The target is an HPt domain-containing protein from Maridesulfovibrio: MLGESTYIVKIDPDLIDLAPVLMESLNQELDKMMLHIDDANFEKIEELAHSSRGAALTFGFDAYARKLRQLKKTSLDKDVLETIIIFKELRLLLDNVEFI

The starting antibody Fv, numbered sequentially along its heavy (H:) and light (L:) chains, is: VH: EVKLEESGGGLVQPGRSMKLSCVASGFTYKNYVVNWVRQSPEKGLEWIAQIIQKGDIIETYYSDSVKGRFTISRDDSKSSVYLQMKNLRSEDMGIYYCTWLDIVGDNWGQGTSVTVSS VL: DVVMTQTPLSLPVSLGDQASISCRSSQSLVNSFGDNLLHWYLQKPGQSPKLLIHRATWRESGVPDRFSGSGSGTDFTLKISRVEAEDLGVYFCSQDLRRPATFGGGTKLELK

All structures and outcomes here are computed predictions, not experimental measurements.

Q: Is a design with glycine in place of H:Ile103, isoleucine in place of L:Trp58 and aspartate in place of L:Glu60 predicted to improve on the current lead, the starting antibody?

A: No, it is a large step backward, with no reliable pose. In the lead, H:Ile103 packs against target Met34 and Phe87, L:Trp58 covers target Glu89, Leu92 and Leu93, and L:Glu60 pairs with target Lys88. All three side chains shrink, plausibly losing reach.

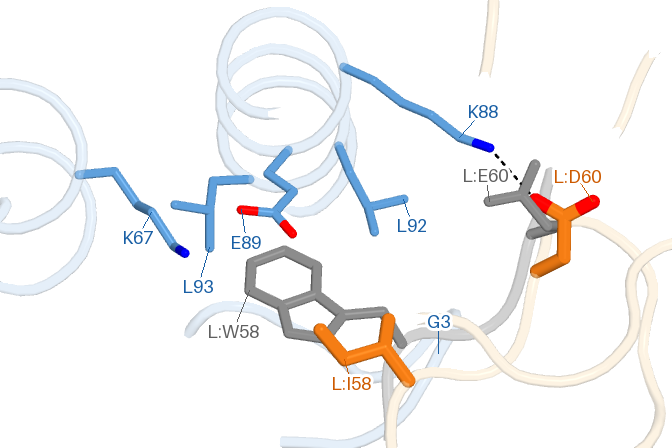
Isoleucine at L:58 and aspartate at L:60 near target Lys88, Glu89, Leu92 and Leu93, with old side chains gray, new ones orange and the target blue. Dashes in these pictures mark polar contacts in a single prediction; the text counts only contacts that most of the models share.

Q: Is the interaction likely to be reinforced by isoleucine in place of H:Tyr32, alanine in place of H:Val33 and tryptophan in place of L:Asn31?

A: No, it is likely to be badly undermined, and the pose becomes uncertain. H:Tyr32 has no stable contact to lose, but alanine may not reach target Leu81 as H:Val33 does. Tryptophan may also be too bulky where L:Asn31 grazes target Glu82.

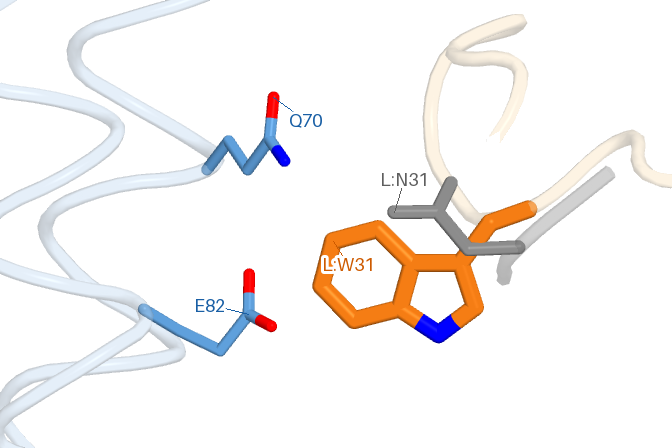
Tryptophan at L:31 near target Gln70 and Glu82.

Q: Does leucine in place of L:Arg55 weaken the predicted interaction?

A: Yes, it does, leaving no dependable pose. The arginine forms salt bridges with target Glu82 and Glu89, despite lying near the positive target Lys67. Leucine probably leaves those acids without a polar partner.

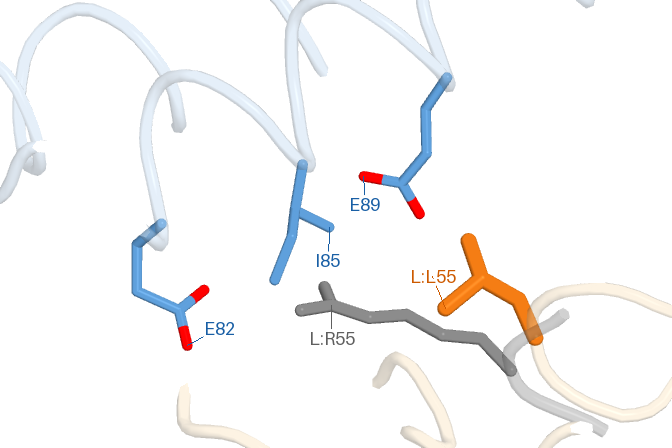
Leucine at L:55 near target Glu82, Ile85 and Glu89.

Q: With serine in place of H:Val33, tyrosine in place of L:Phe33 and glutamate in place of L:Arg55, does predicted binding match, exceed or fall short of the current lead's?

A: It falls far short, and the model cannot place the antibody reliably. Glutamate may repel the acids that arginine attracts, while serine offers target Leu81 less nonpolar surface. Tyrosine adds a hydroxyl to the ring lying against target Gln70, Lys73 and Thr74, but its own effect cannot be separated here.

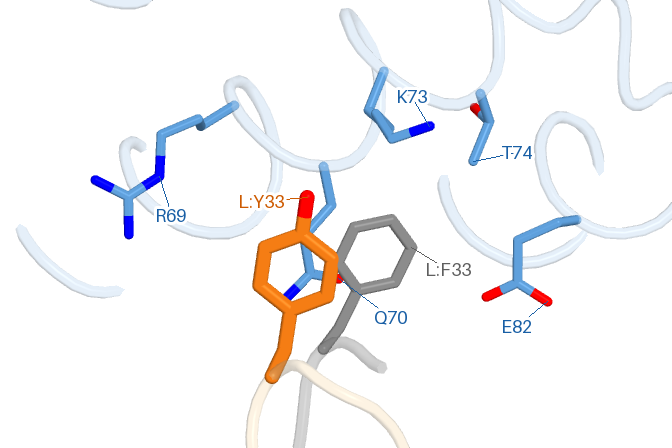
Tyrosine at L:33, overlaid on the earlier pose, near target Gln70, Lys73 and Thr74.

Q: Suppose the antibody has glycine in place of H:Lys54, leucine in place of H:Gly55 and alanine in place of H:Leu101. Is it expected to be a poorer binder?

A: Yes, a much poorer one, without a credible pose. H:Lys54 hydrogen-bonds to the backbone of target Lys78 and rests on target Val80, H:Gly55 skims target Ala40, and H:Leu101 meets target Ile84. Trimming the lysine and H:Leu101 may cost more than the new leucine supplies.

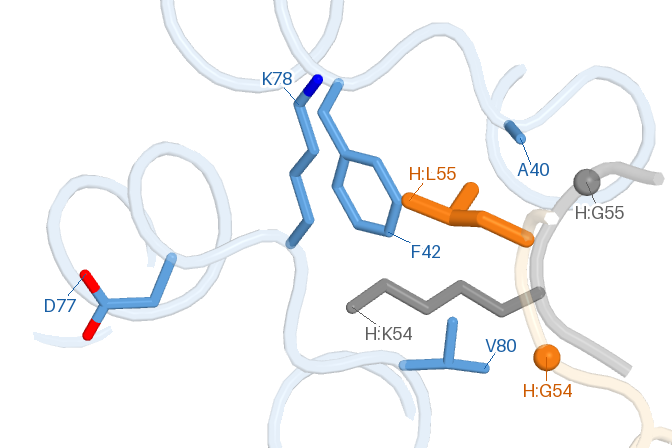
Glycine at H:54 and leucine at H:55 near target Ala40, Lys78 and Val80.

Q: Is the antibody predicted to bind better with arginine in place of H:Tyr32, tryptophan in place of H:Ile52 and histidine in place of L:Phe33?

A: No, worse, and its placement is unclear. Tryptophan may crowd target Val80, where H:Ile52 sits, and histidine offers target Lys73 and Thr74 a smaller, more polar ring. Arginine also adds charge, so the cause remains open.

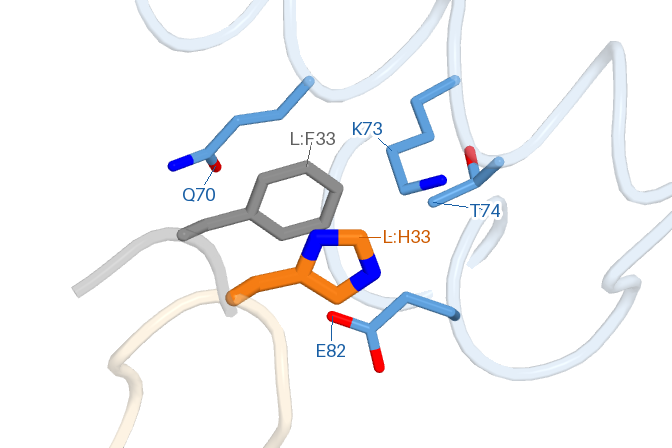
Histidine at L:33 near target Gln70, Lys73 and Thr74.

Q: Is phenylalanine in place of H:Tyr32 a predicted improvement over the current lead?

A: No, it is on par, and is not kept. Unlike the tyrosine, this CDR-H1 ring settles against target Ile37, Asp38 and Val80, yet the added contact brings no evident benefit.

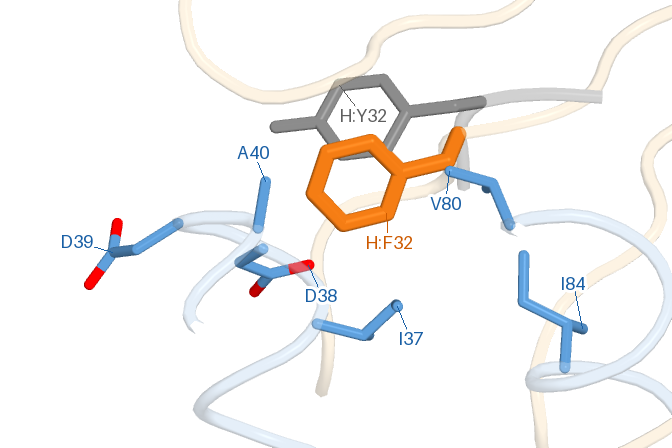
Phenylalanine at H:32 near target Ile37, Asp38 and Val80.

Q: Is the interaction likely to be reinforced by tyrosine in place of L:Phe33 alone?

A: Yes, it is likely reinforced, and this design becomes the current lead. The CDR-L1 ring stays on target Lys73 and Thr74, trades target Gln70 for Glu82, and now hydrogen-bonds to target Asp77 and Asp79. Its hydroxyl appears to suit this acidic loop. L:Asn31 and L:Asp35 gain hydrogen bonds too, although H:Ile52 leaves target Val80 and L:Arg55 loses its bridge to target Glu89.

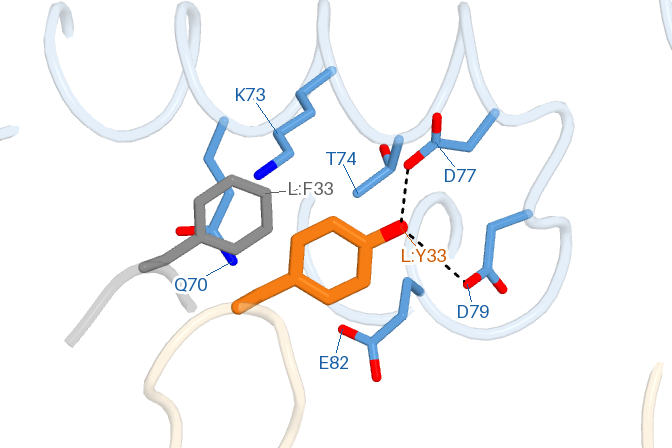
Tyrosine at L:33 near target Lys73, Thr74, Asp77, Asp79 and Glu82.

Q: Does glutamate in place of L:Tyr33 weaken the modelled interaction?

A: Yes, it weakens it. Glutamate forms salt bridges with target Arg69 and Lys73, but gives up the ring's packing and its hydrogen bonds to target Asp77 and Asp79. Those new charge pairs apparently cannot compensate, perhaps because this patch also carries acids.

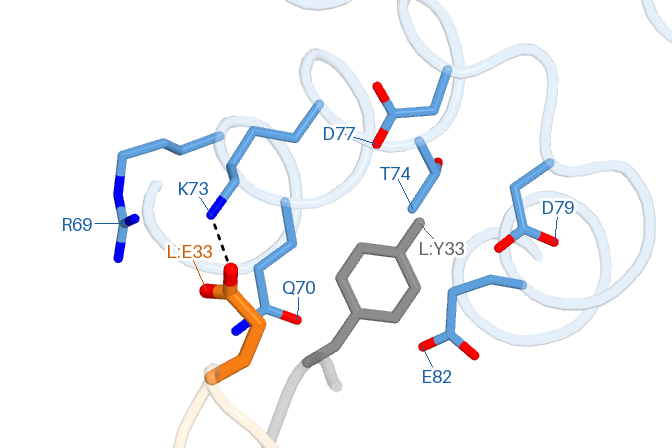
Glutamate at L:33 near target Arg69, Lys73, Asp77 and Asp79.

Q: With glycine in place of H:Tyr32, asparagine in place of H:Asp102 and phenylalanine in place of L:Tyr33, how does predicted binding compare with the current lead's?

A: It falls short. Phenylalanine returns to target Gln70, Lys73 and Thr74 without the hydroxyl's bonds, while the glycine and asparagine only brush the target around Ile84. The missing hydroxyl fits the earlier comparison, though the other substitutions may contribute.

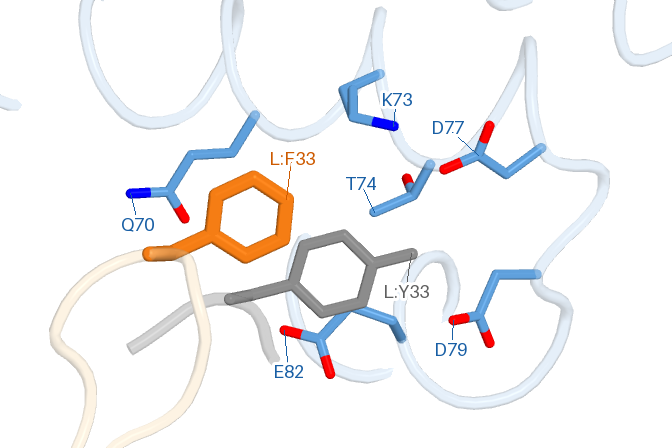
Phenylalanine at L:33 near target Gln70, Lys73, Asp77 and Asp79.

Q: Suppose the antibody has leucine in place of H:Tyr32, isoleucine in place of H:Gly55 and asparagine in place of L:Arg55. Is it expected to be a poorer binder?

A: No, about as good as before, so the lead stays. Leucine makes only glancing contact, and isoleucine reaches target Ala40. Asparagine exchanges arginine's bridge to target Glu82 and packing on Ile85 for a hydrogen bond to target Glu89. A neutral polar group may suffice here, unless the other substitutions mask a loss.

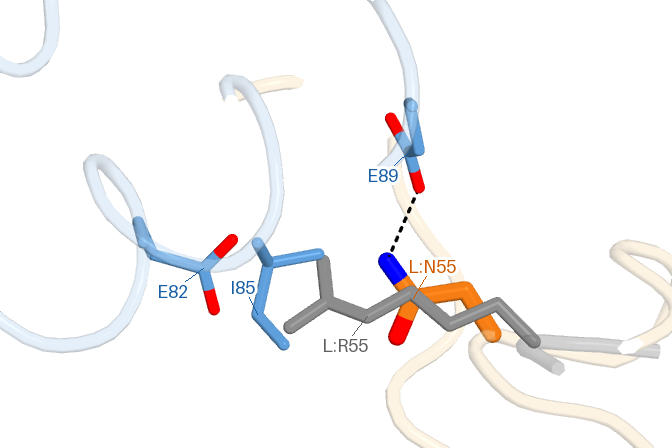
Asparagine at L:55 near target Glu82, Ile85 and Glu89.

Q: Is the antibody predicted to bind better with proline in place of H:Gly55?

A: No, about the same, and the glycine stays. Proline adds contact with target Ala40, and H:Asp102 reaches target Ile85, but H:Ile103 slips off target Met34 and Phe87. Gains and losses may cancel.

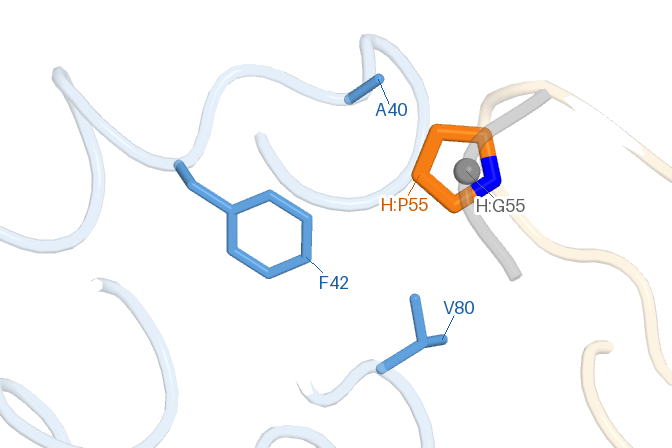
Proline at H:55 near target Ala40, Phe42 and Val80.

Q: Is a design with alanine in place of H:Asn31, tryptophan in place of H:Lys54 and leucine in place of H:Ile103 a predicted improvement?

A: Yes, a large one, and it becomes the current lead. Where the lysine only grazes target Val80, tryptophan in CDR-H2 nestles among target Ile37, Ala40, Phe42, Ser75, Lys78, Asp79, Val80 and Thr83, and hydrogen-bonds to the Ile37 backbone. A broad ring with a donor group seems well suited to this partly nonpolar site.

Leucine in CDR-H3 keeps isoleucine's contacts with target Met34, Ile84 and Phe87 and adds Ile37 and Asp38. The alanine's backbone bonds to target Asp38, where asparagine had no lasting contact. L:Glu60 loses its bridge to target Lys88. The credit belongs to the substitutions as a group, since none is tested alone.

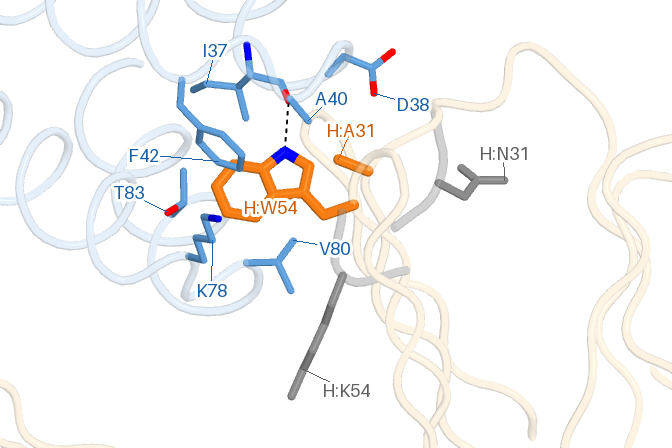
Tryptophan at H:54 and alanine at H:31 near target Ile37, Asp38, Phe42 and Val80.

Q: Is the interaction likely to be reinforced by methionine in place of H:Tyr32?

A: No, it is likely undermined. Tyrosine only brushes target Ile84, and methionine makes no consistent contact. However, H:Leu101 and H:Val104 lose their hold on target Lys88, and L:Tyr33 its bond to target Asp77, so the ring may help indirectly by supporting the loops.

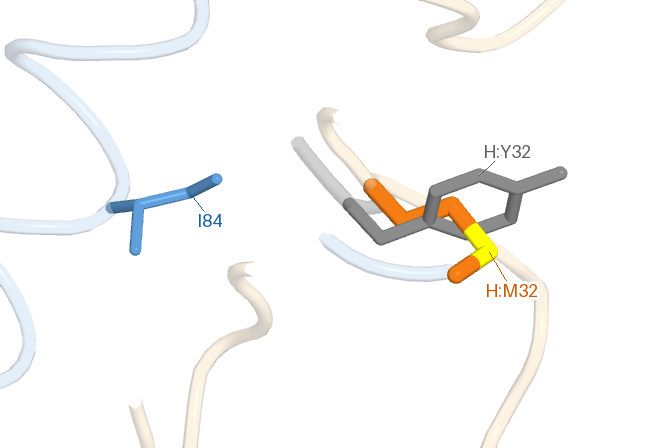
Methionine at H:32 near target Ile84.

Q: In the current lead, does proline in place of H:Gly55 weaken the predicted interaction?

A: Yes, greatly. Proline presses on target Asp38 and Ala40, which glycine scarcely reaches, and L:Glu60 regains target Lys88. But H:Lys30 loses its bridge to target Asp39, H:Trp54 leaves target Asp79, and H:Leu101 leaves target Lys88. Since proline is tolerated in the earlier lead, its rigidity may specifically hinder a loop that must seat tryptophan.

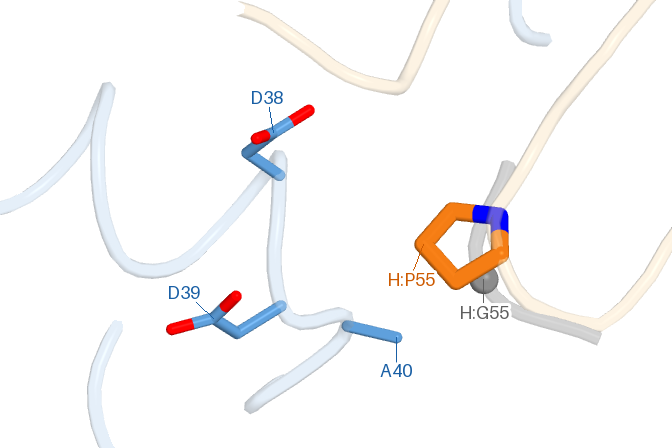
Proline at H:55 near target Asp38, Asp39 and Ala40.

Q: With tyrosine in place of H:Leu101, valine in place of H:Gly105 and threonine in place of L:Arg59, does predicted binding match, exceed or fall short of the current lead's?

A: It falls far short, with no trustworthy pose. H:Leu101 fits against target Ile84, Ile85 and Lys88, with H:Gly105 just beside that lysine, so larger residues may crowd CDR-H3. Threonine may also forfeit arginine's contacts with target Glu4 and Ser5.

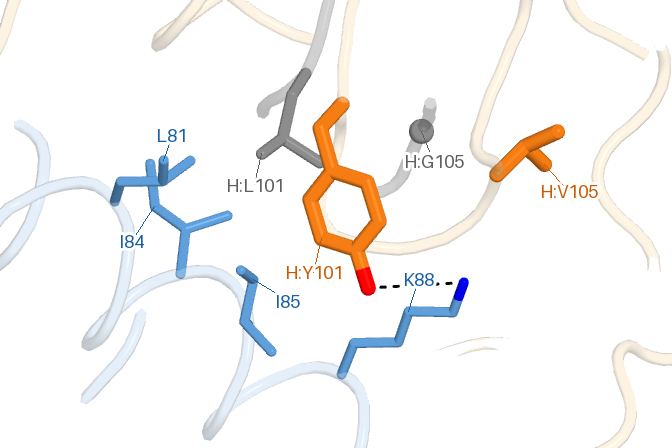
Tyrosine at H:101 and valine at H:105 near target Ile84, Ile85 and Lys88.

The best design overall carries L:Tyr33, H:Ala31, H:Trp54 and H:Leu103. It is predicted to bind far better than the start, with moderate confidence in its interface.

Its sequence is: VH: EVKLEESGGGLVQPGRSMKLSCVASGFTYKAYVVNWVRQSPEKGLEWIAQIIQWGDIIETYYSDSVKGRFTISRDDSKSSVYLQMKNLRSEDMGIYYCTWLDLVGDNWGQGTSVTVSS VL: DVVMTQTPLSLPVSLGDQASISCRSSQSLVNSYGDNLLHWYLQKPGQSPKLLIHRATWRESGVPDRFSGSGSGTDFTLKISRVEAEDLGVYFCSQDLRRPATFGGGTKLELK

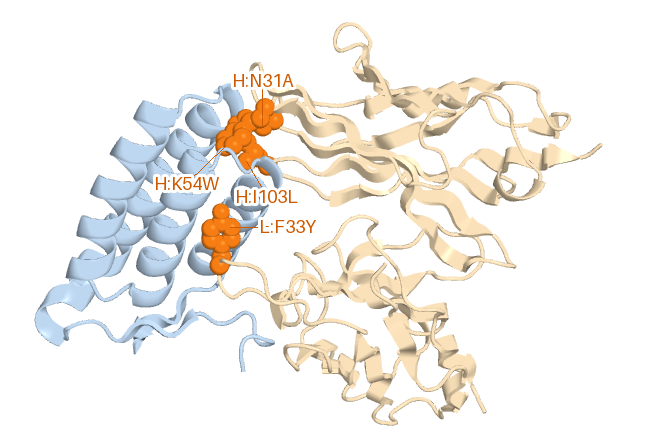
The final complex, with the target pale blue, the binder pale orange and the changed side chains as orange spheres.

The predictions favor nonpolar packing bordered by well-placed hydrogen bonds. On the heavy chain, they favor tryptophan at H:54 between target Ile37, Phe42 and Val80, together with alanine at H:31 and medium-sized aliphatic residues at H:101 and H:103 against target Ile84, Ile85 and Phe87. An aromatic ring at H:32 and glycine at H:55 appear to support this arrangement.

On the light chain, they favor tyrosine at L:33, its hydroxyl directed toward target Asp77, and a hydrogen-bond donor at L:55 facing target Glu82 or Glu89. L:Trp58 covers target Leu92 and Leu93, though its value is not isolated.

They argue against glutamate at L:33, leucine at L:55, methionine at H:32, proline beside H:Trp54, and trimming several packing side chains at once. Extra contacts or salt bridges alone do not ensure better predicted binding.